A leucine on a helix of single-stranded DNA-binding protein from Bacillales sits at the center of the site considered here, with a tyrosine beside it and acidic side chains nearby. The binder is a 70-residue minibinder that presents two helices to this surface. The structures and all effects on binding are computed by a predictive model, not measured.

Target sequence: MFNNVTLVGRFTRDPELTYTKDGTAVCNFTLAVQRSFRNMHGDIDADFIPVTVWRKQAENTSLYCHKGALVGVTGRINTRIYENKDQKRVQMVEVNADQVRFLKLNGSSETSRTPVNREEKPLTPVHPSESAAMTKTT

Starting binder: ALLTLLIISARASIRIIERTYRILKRITRRTIRRLNRRRNRRTTRRVEKTYIKIVRILWSTRITLSSLIA

Predicted complex (target, then binder):
């Protein structure tokens, strides 16, 4: 089925590496993706897109990227449904990343070495509830 | 009373593991930046692999402790 998204954006926070109960590396983060137009004040607004990346790419992303780093992401849109405290169904939309490409890590230093692009193939199984499991145990 | 003490100790151990991870990440990032400026790719790859091995051990321990609490 066709489900593909490509994003370029910046990390809103320092990305953190975690692992699932099964020992699979995962990194959940939010990208600020600028819109292609200016608002009425001349500013460019951003969309904040939750992204999940797995396995080797999670490890590399969390180690090399910091708040404000610019990356390109390709992947697919996933949805997740949970109930809030009022028993209302809340739908969450997120991106499950197939590939994360580091575009600018240390500001604008052109003389800095970019990471060598030895990319791992994403072995992305769909894991619908790993982040929810962490929040529900307390 | 013994169960309560075990839970408190496990929660404290989990916090220590999380702090250790953050410190290790900070040190590793600083080391990698220095190695990249010197263009020492072989040592950088070794540092990356060592960091990941240690992080996996830390996280595996955290998962085990979390299971004991749950």
């Amino acid at each position: 089925m066709f489900n593909n998204v490509t994003l370029v954006g910046r990390f809103t926070r320092d990305p953190e590496l975690t692992y699932t109960k099964d020992g699979t590396a995962v990194c959940n983060f939010t990208l600020a993706v600028q819109r292609s137009f200016r608002n009425m004040h001349g500013d460019i607004d951003a969309d904040f897109i939750p992204v999940t990346v797995w396995r080797k790419q999670a490890e590399n992303t969390s180690l090399y990227c910091h708040k404000g780093a610019l990356v390109g992401v390709t992947g697919r849109i996933n949805t997740r449904i949970y109930e809030n405290k009022d028993q209302k169904r809340v739908q969450m939309v997120e991106v499950n990343a197939d590939q994360v490409r580091f575009l600018k890590l240390n500001g604008s230093s052109e003389t800095s070495r970019t990471p060598v692009n030895r990319e791992e193939k994403p072995l992305t199984p769909v894991h619908p509830s790993e982040s929810a499991a962490m929040t529900k145990t307390t | 009373a013994l169960l309560t003490l075990l839970i408190i100790s496990a929660r404290a151990s989990i916090r220590i593991i999380e702090r250790t991870y953050r410190i290790l990440k900070r040190i590793t990032r600083r080391t990698i930046r220095r190695l990249n400026r010197r263009r020492n790719r072989r040592t950088t790859r070794r540092v990356e692999k060592t960091y990941i091995k240690i992080v996996r051990i830390l996280w595996s321990t955290r998962i085990t402790l979390s299971s004991l609490i749950a």

Every mutation is in the binder, and each mutant is compared with the template, the best design up to that point.

R39Y+V55F changes a loop arginine with no steady target contact and a second-helix valine that grazes target Leu17 and Tyr19. The mutant ranks far lower, and no reliable complex is predicted. Phenylalanine may be too bulky for the valine's space, but the two effects cannot be separated.

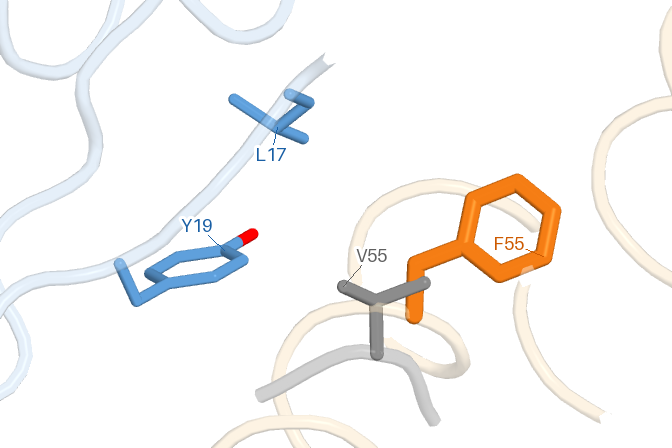
V55F beside target Leu17 and Tyr19, with the old side chain gray, the new one orange and target residues blue. Each close-up shows one of several predicted models, with close polar atoms joined by dashes; the description keeps to bonds found in a majority of the models.

K25H+R39Y pairs the same loop mutation with one in the first helix, where Lys25 forms a salt bridge to target Asp14 and a hydrogen bond to the backbone of target Pro15. Binding is predicted to weaken, and the pose becomes uncertain. Histidine, shorter and mostly neutral, is probably a poor partner for the aspartate, although R39Y may contribute.

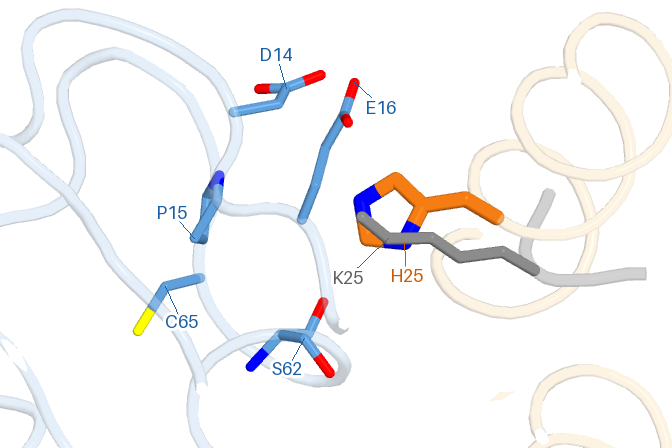
K25H with target Asp14, Pro15 and Glu16.

In the second helix, E48D+Y51F alters Glu48, which hydrogen-bonds to target Tyr64, and Tyr51, which rests against target Leu63. This pair ranks far lower and has no dependable pose. The mutations remove just a methylene and a hydroxyl, suggesting that reach or polar geometry matters closely at one or both positions.

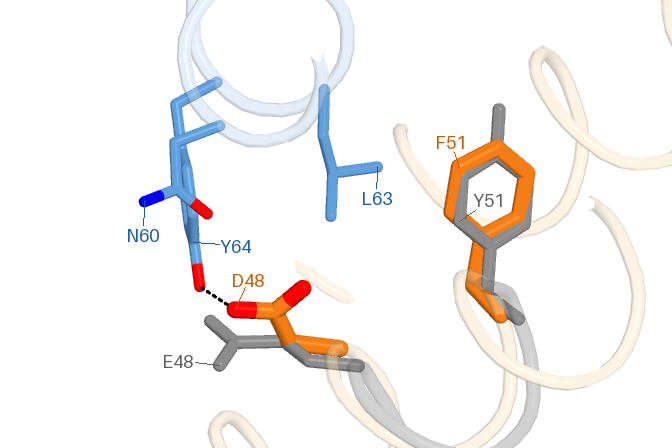
E48D and Y51F near target Asn60, Leu63 and Tyr64.

N36G+R56E replaces a first-helix asparagine without lasting contacts and a second-helix arginine that lies against target Tyr19 and pairs with target Glu59. It is predicted to impair binding, leaving the binder's placement unclear. The new glutamate could repel target Glu59, and glycine could loosen the helix.

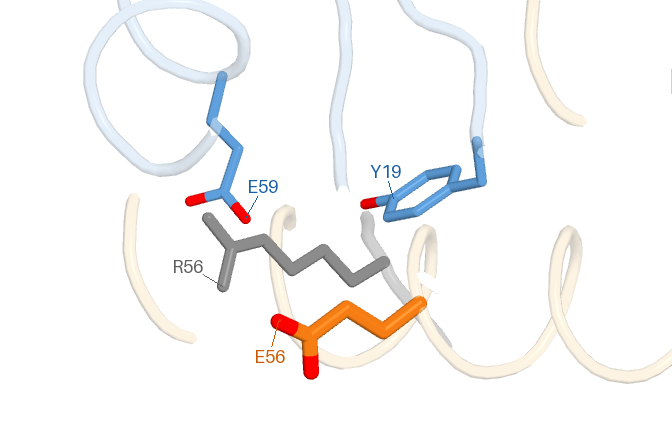
R56E with target Tyr19 and Glu59.

R39Q changes only the loop arginine, which has no regular partner on the target. The rank is about the same. The pose moves, but glutamine also stays free of the target, so the positive charge seems dispensable.

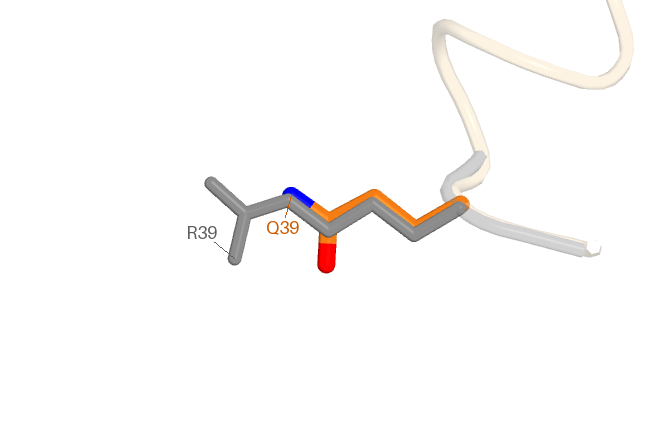
R39Q, with no target residue near enough to draw.

Y51L exchanges the binder's ring on target Leu63 for a branched aliphatic group. On its own, this mutation ranks far lower, and the model cannot place the binder with confidence. Hydrophobicity alone appears insufficient: tyrosine's broad face, its hydroxyl or both may be needed.

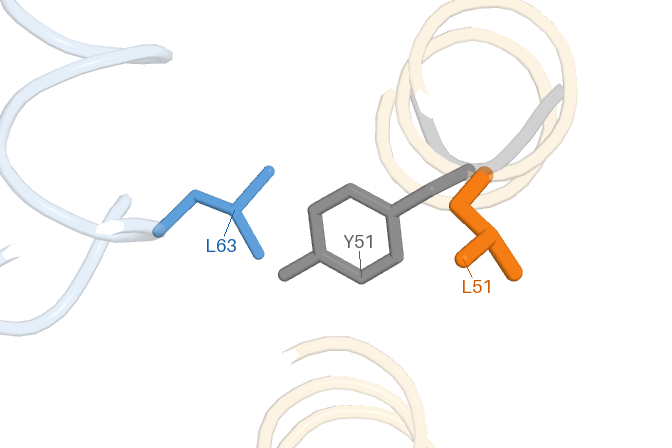
Y51L beside target Leu63.

E48M removes the binder carboxylate that hydrogen-bonds to target Tyr64. Predicted binding is impaired, with no trustworthy pose. Methionine has similar reach but is a poor hydrogen-bond acceptor, which points to a role for the polar bond.

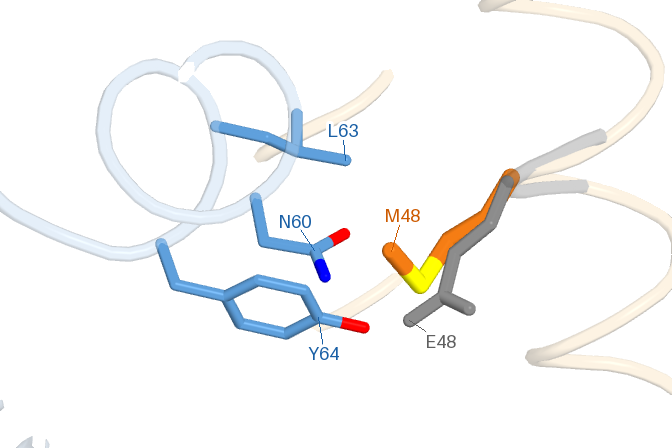
E48M among target Asn60, Leu63 and Tyr64.

Y51M+R56E alters both the contact with target Leu63 and the arginine touching target Tyr19 and Glu59. The combination ranks far lower and yields no settled complex. A flexible methionine may cover the leucine poorly, while the charge reversal could add a penalty of its own.

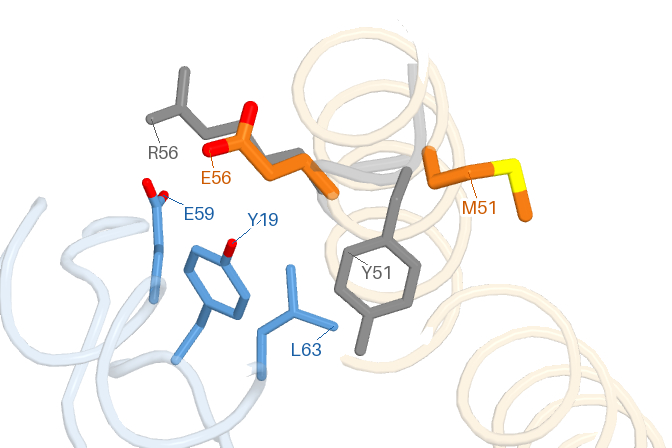
Y51M and R56E with target Tyr19, Glu59 and Leu63.

R37K affects a first-helix arginine that makes no persistent target contact. Predicted binding is essentially unchanged. Lysine keeps the charge and likewise finds no partner, as expected for a conservative exchange outside the interface.

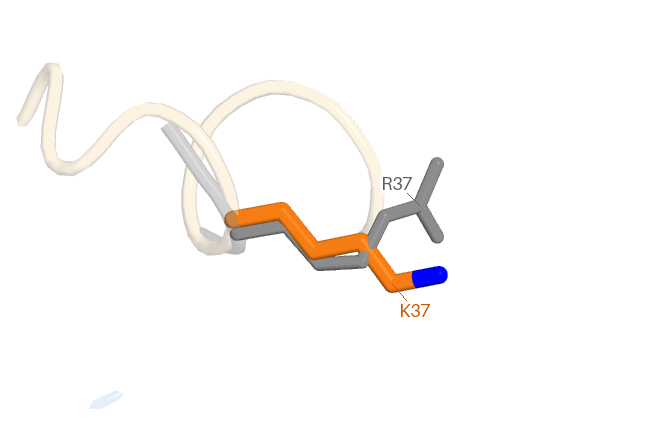
R37K, with no target residue within drawing range.

At the start of the second helix, R41I replaces another unengaged arginine. The mutant ranks level with the template. Although the pose shifts, isoleucine gains no stable contact, and so its nonpolar surface presumably has little to offer.

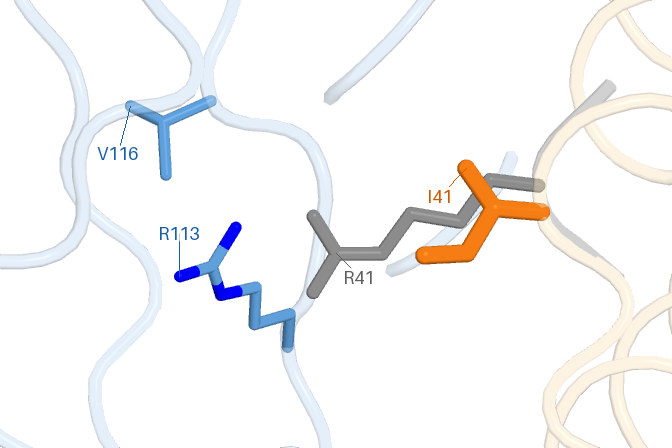
R41I with target Arg113 and Val116.

R39E+R45Y changes two arginines, in the loop and second helix, neither in steady touch with the target. The ranking hardly moves. The binder repositions without engaging either new side chain, suggesting that charge in this region matters little.

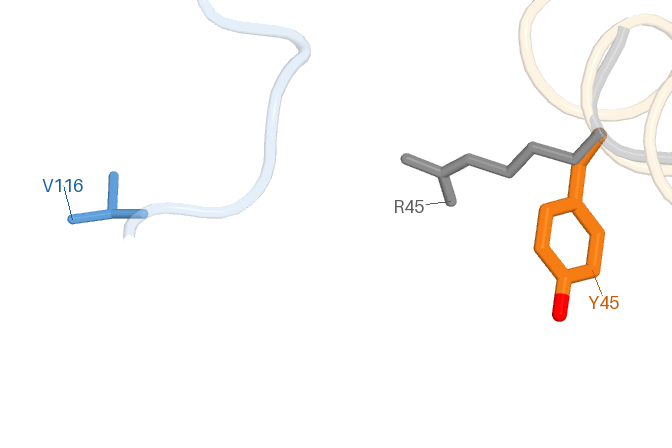
R45Y with target Val116.

I32W enlarges a first-helix residue that nestles against target Leu63 and Tyr64. A large loss of binding is predicted, and no convincing pose remains. The rigid indole probably does not fit the space that isoleucine occupies.

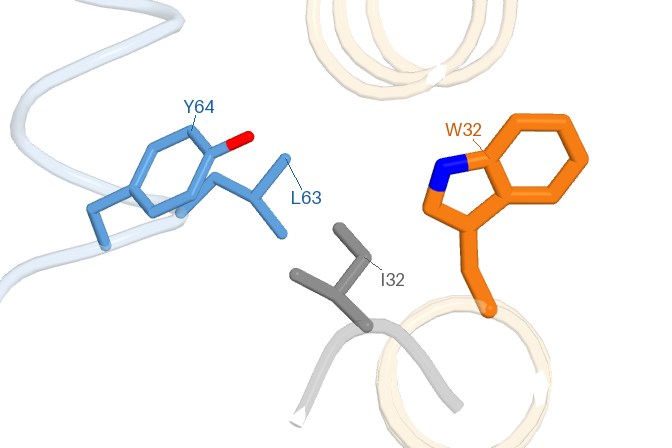
I32W beside target Leu63 and Tyr64.

W59Y changes a second-helix tryptophan that lies on target Thr18 and Tyr19 and hydrogen-bonds to the latter's backbone. It ranks higher and becomes the template. Tyrosine preserves these contacts in a shifted pose, while binder Lys25 loses its salt bridge to target Asp14 and binder Arg29 its bond to the backbone of target Ser62. The contacts do not explain the gain, though the smaller ring may sit more easily on this strand.

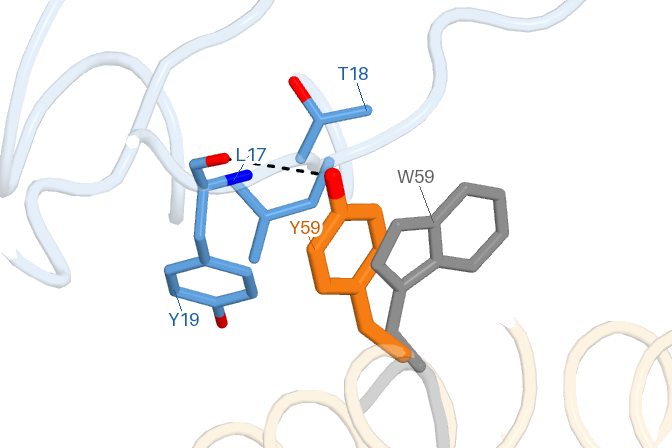
W59Y with target Leu17, Thr18 and Tyr19.

On the W59Y template, N36L+Y51N changes the uninvolved Asn36 and the tyrosine covering target Leu63. The mutant ranks far lower, without a credible pose. Small, polar asparagine is unlikely to cover a leucine well. That reading agrees with Y51L, though N36L is not tested alone.

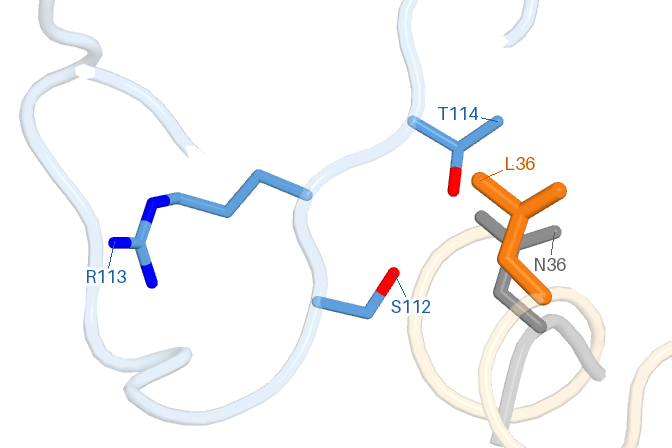
N36L with target Ser112, Arg113 and Thr114.

N36T is a single exchange at the same first-helix asparagine, which holds no steady contact. It leaves predicted binding much as it was. The pose changes, but threonine also forms no lasting interaction, consistent with a position outside the interface.

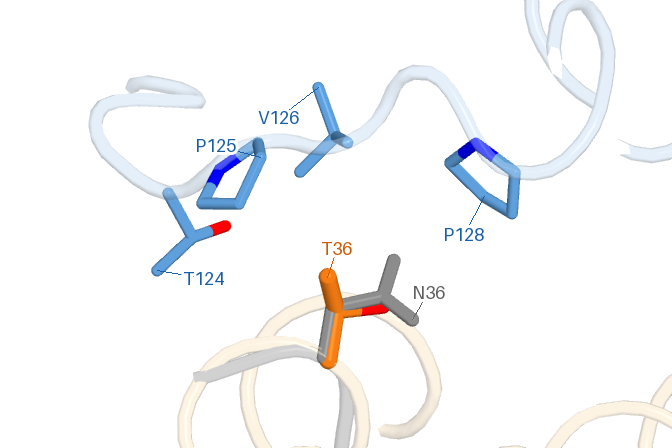
N36T with target Thr124, Pro125, Val126 and Pro128.

R29V+R56E replaces two binder arginines. In this template, first-helix Arg29 lies along target Leu63, Tyr64 and His66 and hydrogen-bonds to the histidine, while Arg56 touches target Tyr19 and bonds to the backbone of target Gly23. The pair is predicted to impair binding greatly. In the altered pose, valine only brushes target Leu63, and glutamate retains the Tyr19 contact without the backbone bond. Lost reach and lost hydrogen-bond donors are plausible causes, but neither mutation is isolated.

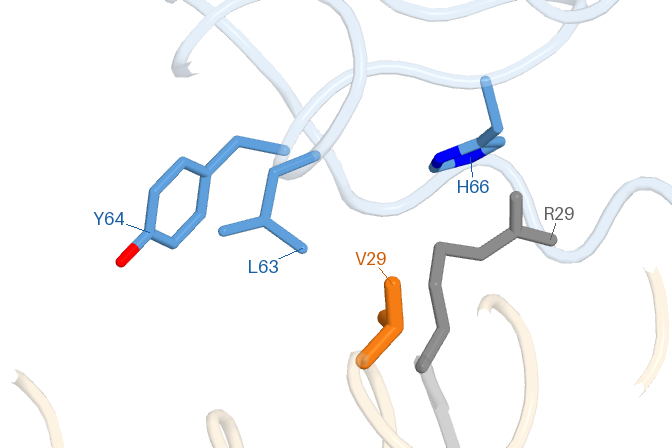
R29V with target Leu63, Tyr64 and His66.

R29K changes the same arginine on target Leu63, Tyr64 and His66, this time alone. The two designs rank about equally. With some movement of the binder, lysine keeps the packing and the bond to target His66 and adds one to the backbone of target Tyr64. A long chain with a positive, hydrogen-donating tip seems to suffice.

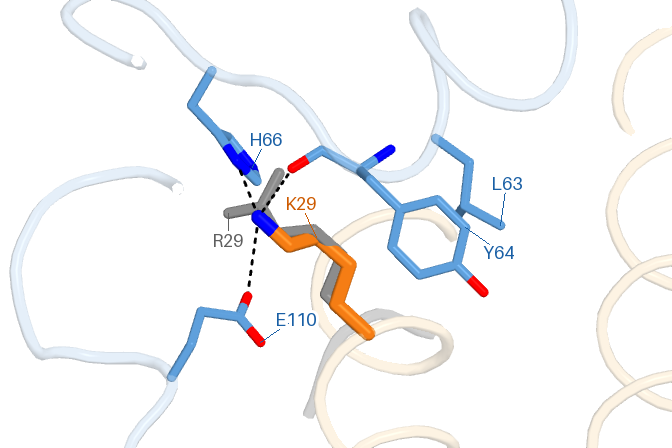
R29K with target Leu63, Tyr64, His66 and Glu110.

I32V+I52F trims the first-helix isoleucine, now against target Tyr64, and enlarges a second-helix isoleucine that touches target Glu59. This mutant is predicted to improve binding, and both mutations enter the template. Valine stays on target Tyr64, while phenylalanine spans target Leu17, Glu59 and Leu63. As the pose adjusts, binder Lys25 and Arg29 both gain salt bridges to target Asp14, and Arg29 takes over from Lys25 in bonding to the backbone of target Ser62. The ring may fill a hydrophobic gap and the valine may let the helix settle, but the credit cannot be divided.

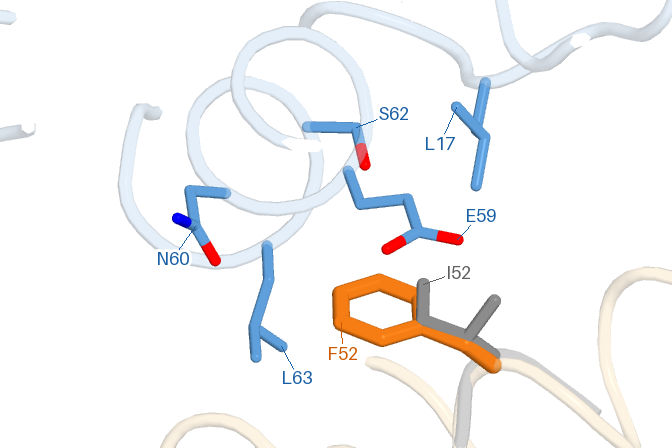
I52F with target Leu17, Glu59 and Leu63.

Y51I+Y59M replaces two binder tyrosines, one on target Leu63 and the other on target Thr18 and Tyr19. It ranks far lower, and the predicted complex is unreliable. Removing a ring from each patch probably costs packing, although the Y51L result suggests that Y51I alone might account for the drop.

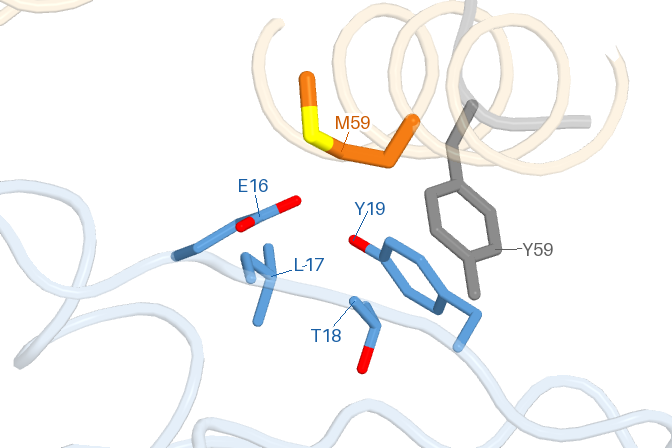
Y59M with target Glu16, Leu17, Thr18 and Tyr19.

The best design carries I32V+I52F+W59Y. It ranks far higher than the starting binder, and its interface is predicted with confidence.

Final binder: ALLTLLIISARASIRIIERTYRILKRITRRTVRRLNRRRNRRTTRRVEKTYFKIVRILYSTRITLSSLIA

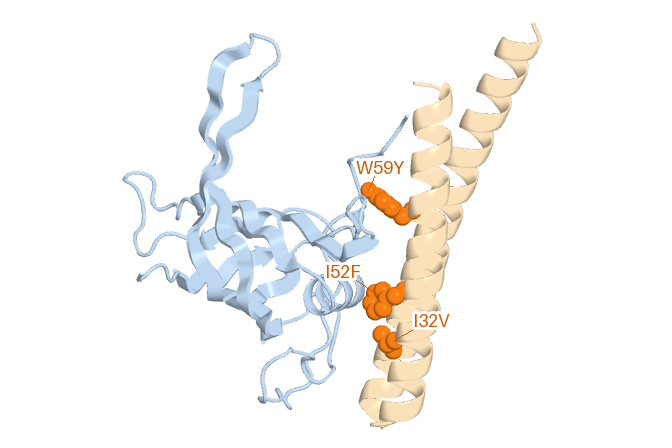
The final complex, with the target pale blue, the binder pale orange and side chains that differ from the start as orange spheres.

The predictions favor a binder that surrounds target Leu63 and Tyr64 with closely fitted side chains. Binder position 51 is best left as tyrosine, since every mutant that changes it ranks far lower. Thr28 also touches the leucine, and the favored pairing puts a compact valine at 32 with a phenylalanine at 52 that reaches target Leu17. On the strand bearing target Thr18 and Tyr19, tyrosine at binder position 59 is preferred to tryptophan.

Around this core, the modelled interface uses long polar side chains: binder Lys25 and Arg29 toward target Asp14, Glu48 toward target Tyr64, Arg56 toward target Tyr19 and Gly23, and Arg62 toward target Glu16. Lysine can serve at 29. The predictions argue against tryptophan at 32 and methionine at 48 and, on the evidence of paired mutations only, against histidine at 25, valine at 29, phenylalanine at 55 and glutamate at 56. Binder positions 36, 37, 39, 41 and 45 accept some substitutions without predicted gain, though tyrosine at 39 and glycine or leucine at 36 occur only in lower-ranking pairs.